Student: The target is archaemetzincin, a zinc metalloprotease, and the binder is a nanobody.

Target sequence: MAGKIVIVPIGEVDGGILESLQDSIGKILEKEVCMGQALNPPDFAYNGRRKQYFSSAILLKLKEVEREIGDRVLGVVDFDLYVPSLNFVFGEADLENRVAIISLCRLRQEFYGLSEDMEQFKERVLKEGIHELGHTYGLGHCSNPLCVMHFSNRLLDTDIKKASLCPQCGKRFKQGRLSPD

Starting binder sequence: QVQLVETGGGLVQTGGSLRLSCKASGRTFSIAAMGWFRQAPGKERDFVAKIFRNGREITYADSVKGRFTISRDNASNMVYLLMNNLKPEDTAVYYCAASSRWSRYSTSPELYKYWGQGTQVTVSS

What is the site like?

Tutor: It includes the target's strand from Glu92 to Asp94, helix residues such as His135, and loops around Pro84, Glu96, His141 and Phe151. Numbering runs sequentially along each chain, with no antibody scheme. Every structure and outcome here is computed rather than measured.

Student: Does Tyr114Thr weaken the interaction between binder and target?

Tutor: Yes, it is predicted to weaken it. In the binder's CDR3, Tyr114 lies against the target's Glu96 and hydrogen-bonds to it. Threonine may be too short to do this, though the candidate has no reliable pose to inspect. The starting design remains the incumbent, our best so far.

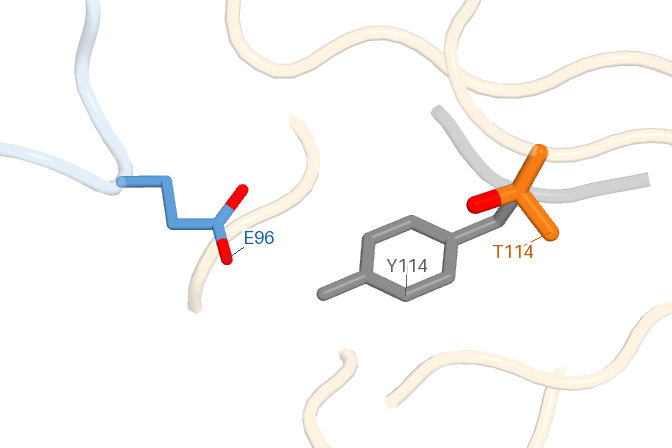
Tyr114Thr beside the target's Glu96, with the old side chain gray, the new one orange and the target's residues blue. Only one of the repeated predictions is pictured each time, with dashes for its possible hydrogen bonds; some don't hold up in repeat predictions, and the text doesn't count them.

Student: Does binding survive Tyr114Ser intact?

Tutor: No, predicted binding weakens sharply, and the binder's placement is again uncertain. Serine and threonine both keep a hydroxyl, so I infer that the reach and surface of tyrosine's ring matter against the target's Glu96.

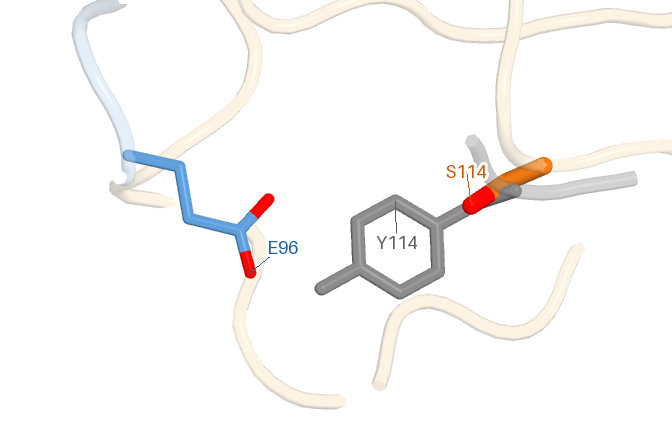
Tyr114Ser beside the target's Glu96.

Student: Does Ser103Asn make this a better or a worse binder?

Tutor: A better binder, by prediction, and the new incumbent. This CDR3 residue only grazes the target's Val83 before and after the mutation, so the contacts do not explain the gain.

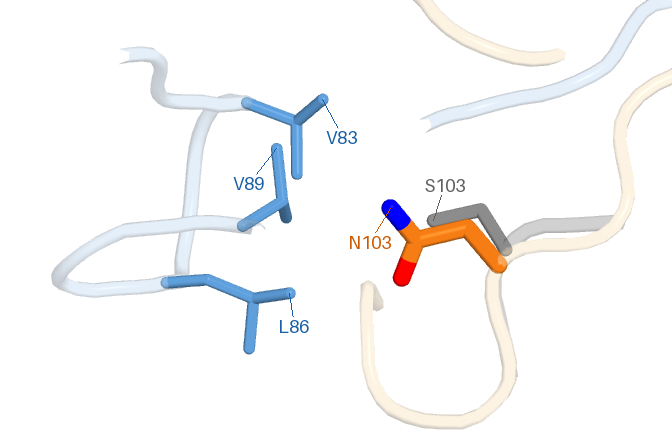
Ser103Asn with the target's Val83, Leu86 and Val89.

Student: Does Glu57Tyr + Arg104Asn weaken the interaction?

Tutor: Yes, the modelled interaction is far weaker. In the incumbent, Glu57 of CDR2 hydrogen-bonds to the backbone and side chain of the target's His141, while Arg104 of CDR3 rests on the target's Phe151. Adding a ring at one position and shortening the other could disturb both patches, but no dependable pose emerges, and neither mutation can be blamed alone.

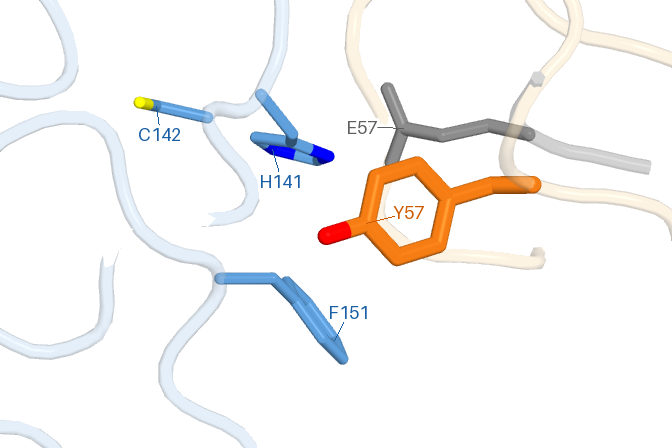
Glu57Tyr with the target's His141, Cys142 and Phe151.

Student: Does binding survive Trp102Ser intact?

Tutor: No, it is expected to weaken. Trp102 in CDR3 presses against the target's His135, Leu139 and Gly140. Serine keeps the backbone hydrogen bond to the target's Ala93 and adds polar contacts, including one to Glu132, but lets go of Leu139 and Gly140. Those additions, and some gains elsewhere, apparently cannot replace the ring's packing.

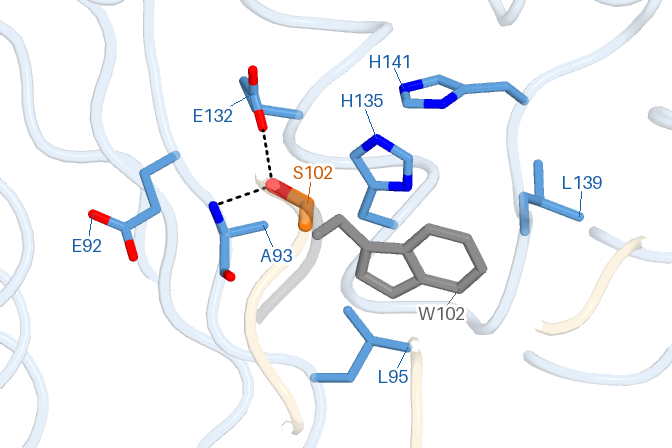
Trp102Ser with the target's Ala93, Glu132, His135 and Leu139.

Student: Is the binder better or worse with Ala32Met?

Tutor: Far worse, in the prediction. Ala32 in CDR1 just brushes the target's Leu95. There may be no room for methionine's longer side chain, but without a trustworthy pose that remains a guess.

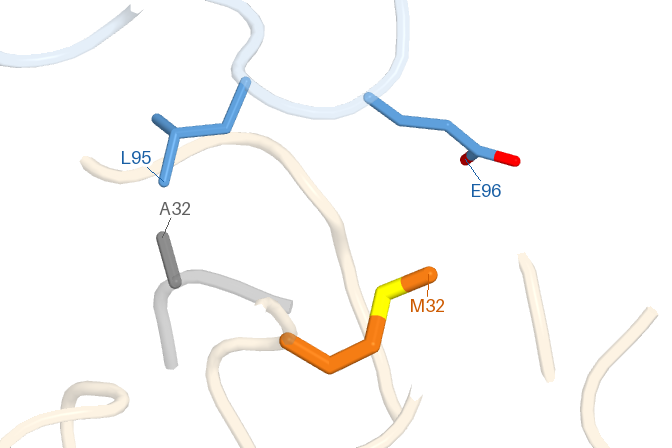
Ala32Met near the target's Leu95 and Glu96.

Student: Does Trp102Phe weaken the interaction?

Tutor: No, the predicted interaction tightens greatly, and this candidate becomes the incumbent. Phenylalanine keeps the packing against the target's His135, Leu139 and Gly140 and adds Leu95, although the backbone bond to Ala93 goes. The binder's Asn54 also replaces its Glu57 in bonding to the backbone of the target's His141. The smaller, wholly nonpolar ring probably fits this pocket better.

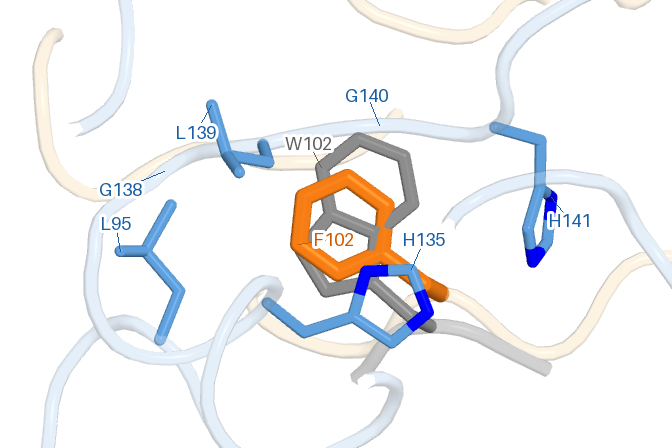
Trp102Phe among the target's Leu95, His135, Leu139 and Gly140.

Student: Does binding survive Ser100Lys intact?

Tutor: No, computed binding falls steeply. Ser100 in CDR3 hydrogen-bonds to the target's Asp94, pairs backbones with Leu95 and touches Glu96. Lysine's charge looks attractive beside those acids, yet the candidate cannot be placed with confidence. Such a close approach may require a small side chain.

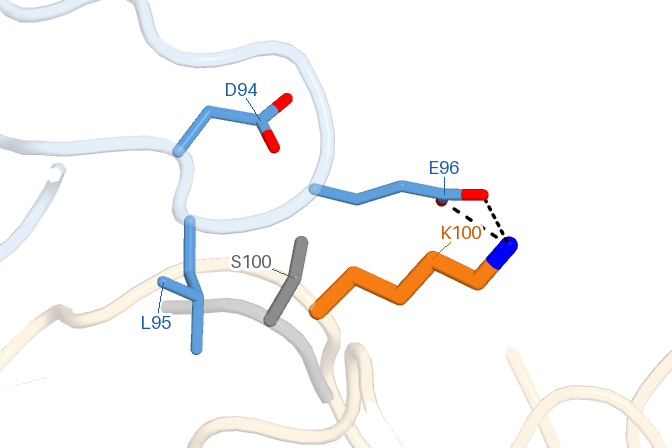
Ser100Lys with the target's Asp94, Leu95 and Glu96.

Student: Does Arg101Phe give a better or a worse binder?

Tutor: A worse one, as modelled. Arg101 in CDR3 forms salt bridges with the target's Glu92 and Asp94 and hydrogen-bonds to its Ser56. Phenylalanine lies against these residues and Leu59, but cannot supply those bonds. Other contacts shift both ways, though the lost charge pairing is the likeliest cause.

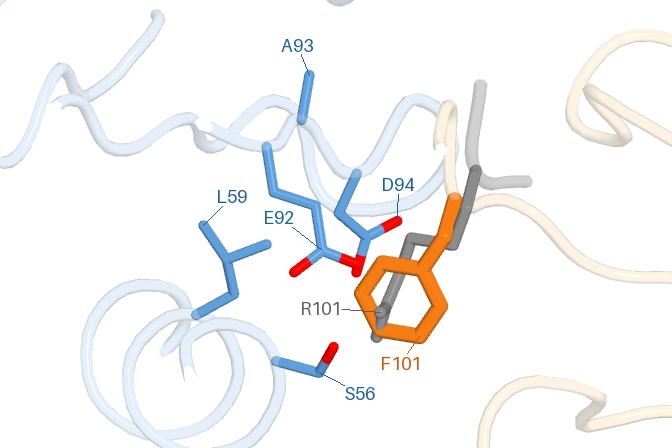
Arg101Phe with the target's Ser56, Leu59, Glu92 and Asp94.

Student: Does Phe102His weaken the interaction?

Tutor: Yes, the prediction is much weaker. Histidine restores the backbone bond to the target's Ala93 and still meets His135, but loses Leu95, Leu139 and Gly140. The binder's Asn103 also comes off the target's Glu92. A smaller, polar ring seems a poor partner for the leucines.

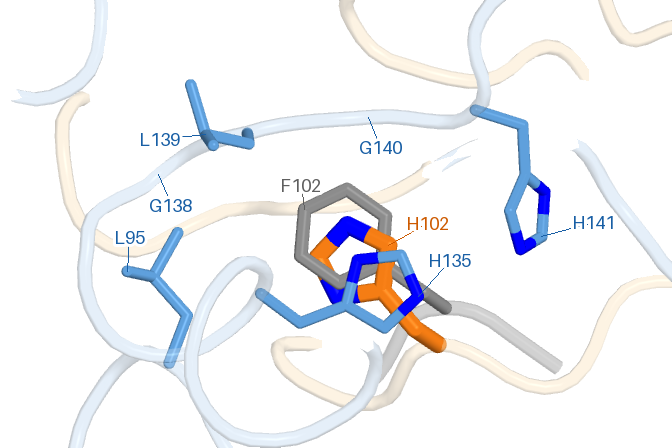
Phe102His among the target's Leu95, His135, Leu139 and Gly140.

Student: Does binding survive Ser30Val + Glu57Asp intact?

Tutor: Yes, and it is predicted to improve, so both mutations join the incumbent. Val30 in CDR1 sits against the target's Glu96, as serine does. The shorter Asp57 gives up glutamate's hydrogen bond to the target's His141 and scarcely reaches it, and the binder's Tyr105 loses its bond to the target's Asn153. These contacts do not account for the gain, and neither mutation can take sole credit.

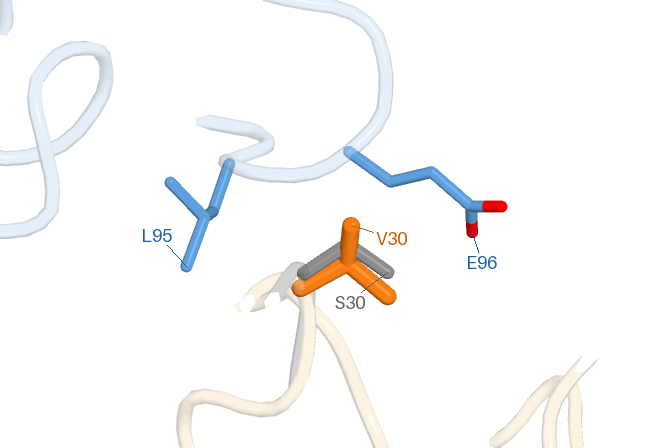
Ser30Val near the target's Leu95 and Glu96.

Student: Does Ser108Ile turn this into a better or a worse binder?

Tutor: A worse binder, by prediction. Either side chain at this CDR3 position touches the target's Pro84, but with isoleucine the binder's Ser106 loses its hydrogen bonds to the target's Pro84 backbone and Ser85. The branched bulk may nudge the loop out of place, outweighing some new packing elsewhere.

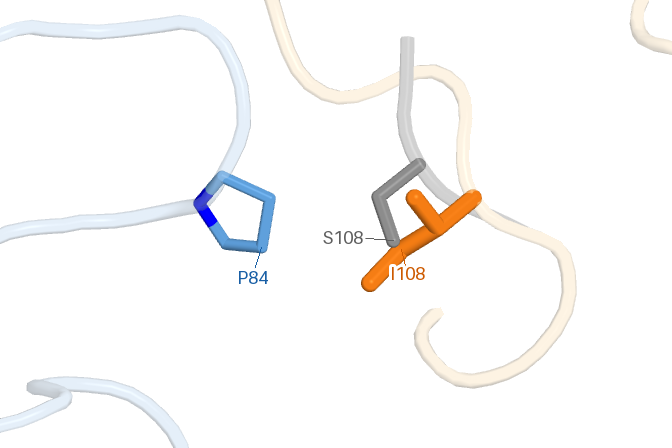
Ser108Ile beside the target's Pro84.

Student: Does Tyr105Phe weaken the interaction?

Tutor: No, the computed interaction is essentially unaffected. Both rings at this CDR3 position rest on the target's Phe151, which suggests that the hydroxyl adds little in this background. The incumbent keeps Tyr105.

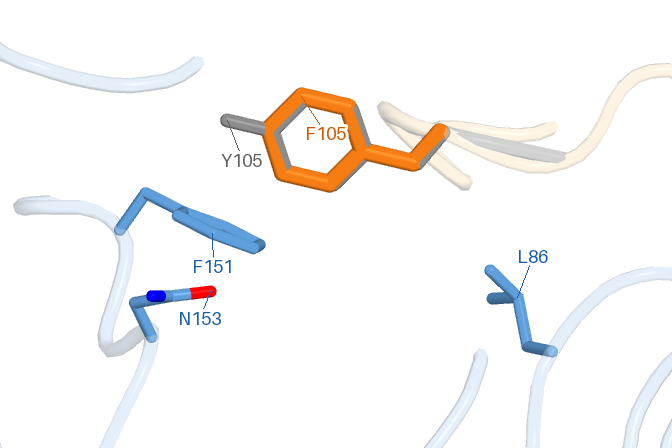
Tyr105Phe with the target's Leu86, Phe151 and Asn153.

Student: With Val30 and Asp57 now in the binder, does binding survive Phe102His intact?

Tutor: No, modelled binding weakens greatly. Histidine hydrogen-bonds to the target's His135 this time, as well as pairing backbones with Ala93, but again loses Leu95, Leu139 and Gly140. Extra polar bonding appears to be a poor trade for that packing.

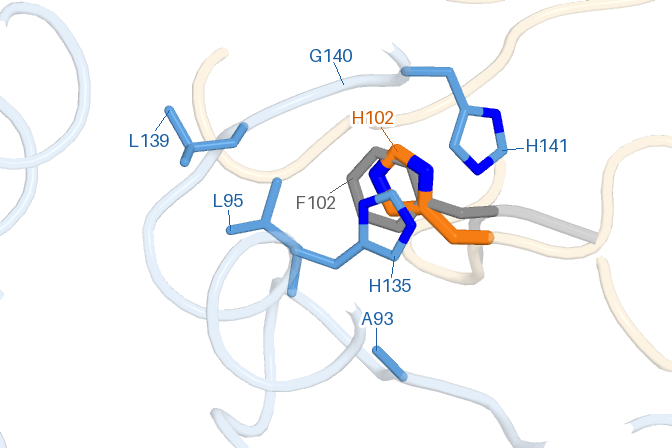
Phe102His with the target's Ala93, Leu95, His135 and Leu139.

Student: Is the binder better or worse with Leu111Ile?

Tutor: It is predicted to be worse. Leu111 in CDR3 skims the target's Ser56 and Glu92, whereas isoleucine skims only Ser56, and the binder's Asn103 gains a hydrogen bond to that glutamate. Such small contact changes leave the decline unexplained.

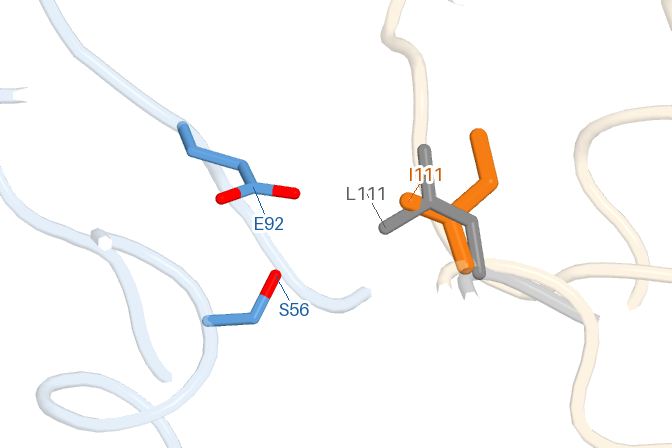
Leu111Ile near the target's Ser56 and Glu92.

Student: Does Arg56Gln + Phe102Tyr weaken the interaction?

Tutor: Yes, it is expected to weaken it severely. Arg56 in CDR2 lightly touches the target's His141, Cys142 and Ser143, while glutamine finds no lasting contact. Tyr102 regains the backbone bond to the target's Ala93 but loses Leu139. An unwelcome hydroxyl in the pocket would fit the histidine results, though the two mutations' effects cannot be separated.

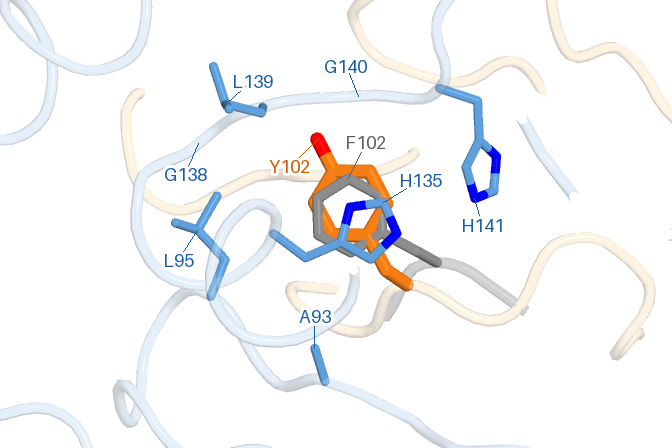
Phe102Tyr with the target's Ala93, Leu95, His135 and Leu139.

Student: Does binding survive Ser108Thr intact?

Tutor: No, predicted binding weakens. Threonine still meets the target's Pro84, but the binder's Ser106 loses its hydrogen bond to the target's Ser85. Isoleucine costs the same bond, so branching close to the backbone may be the shared problem.

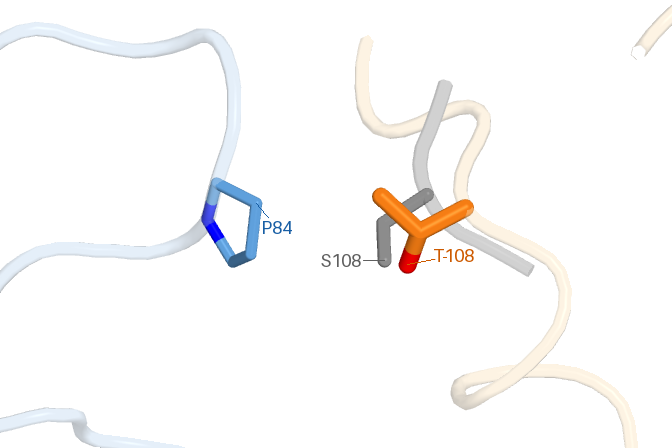
Ser108Thr beside the target's Pro84.

Student: Which design is best overall?

Tutor: The incumbent carrying Ser30Val + Glu57Asp + Trp102Phe + Ser103Asn. It is predicted to bind far better than the starting design, and its interface is modelled with confidence.

Final sequence: QVQLVETGGGLVQTGGSLRLSCKASGRTFVIAAMGWFRQAPGKERDFVAKIFRNGRDITYADSVKGRFTISRDNASNMVYLLMNNLKPEDTAVYYCAASSRFNRYSTSPELYKYWGQGTQVTVSS

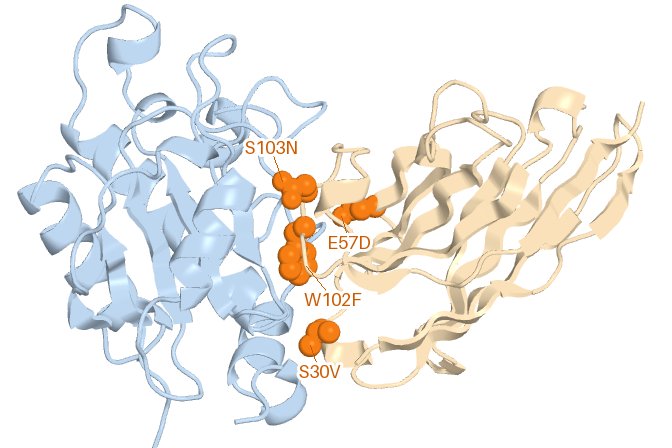
The whole final complex, with the target pale blue, the binder pale orange and the side chains that differ from the start as orange spheres.

Student: What does this target want from a binder?

Tutor: The predictions favor an interface carried mainly by CDR3. At binder position 102 they favor a nonpolar ring against the target's Leu95, His135, Leu139 and Gly140, with phenylalanine the best of those tried. Along the target's acidic stretch, they favor the binder's small Ser100 by Asp94, its positive Arg101 bridging Glu92 and Asp94, and its long, aromatic Tyr114 reaching Glu96.

Binder position 105 accepts tyrosine or phenylalanine against the target's Phe151, while 108 does best as a small, unbranched serine. The binder's Asn103, Leu111 and paired Val30 and Asp57 are also favored, for reasons the contacts leave open.

The predictions argue against serine or histidine at 102, long side chains at 32 and 100, short ones at 114, and trading the charge at 101 for a ring. At 102 especially, they favor keeping nonpolar packing over adding hydrogen bonds.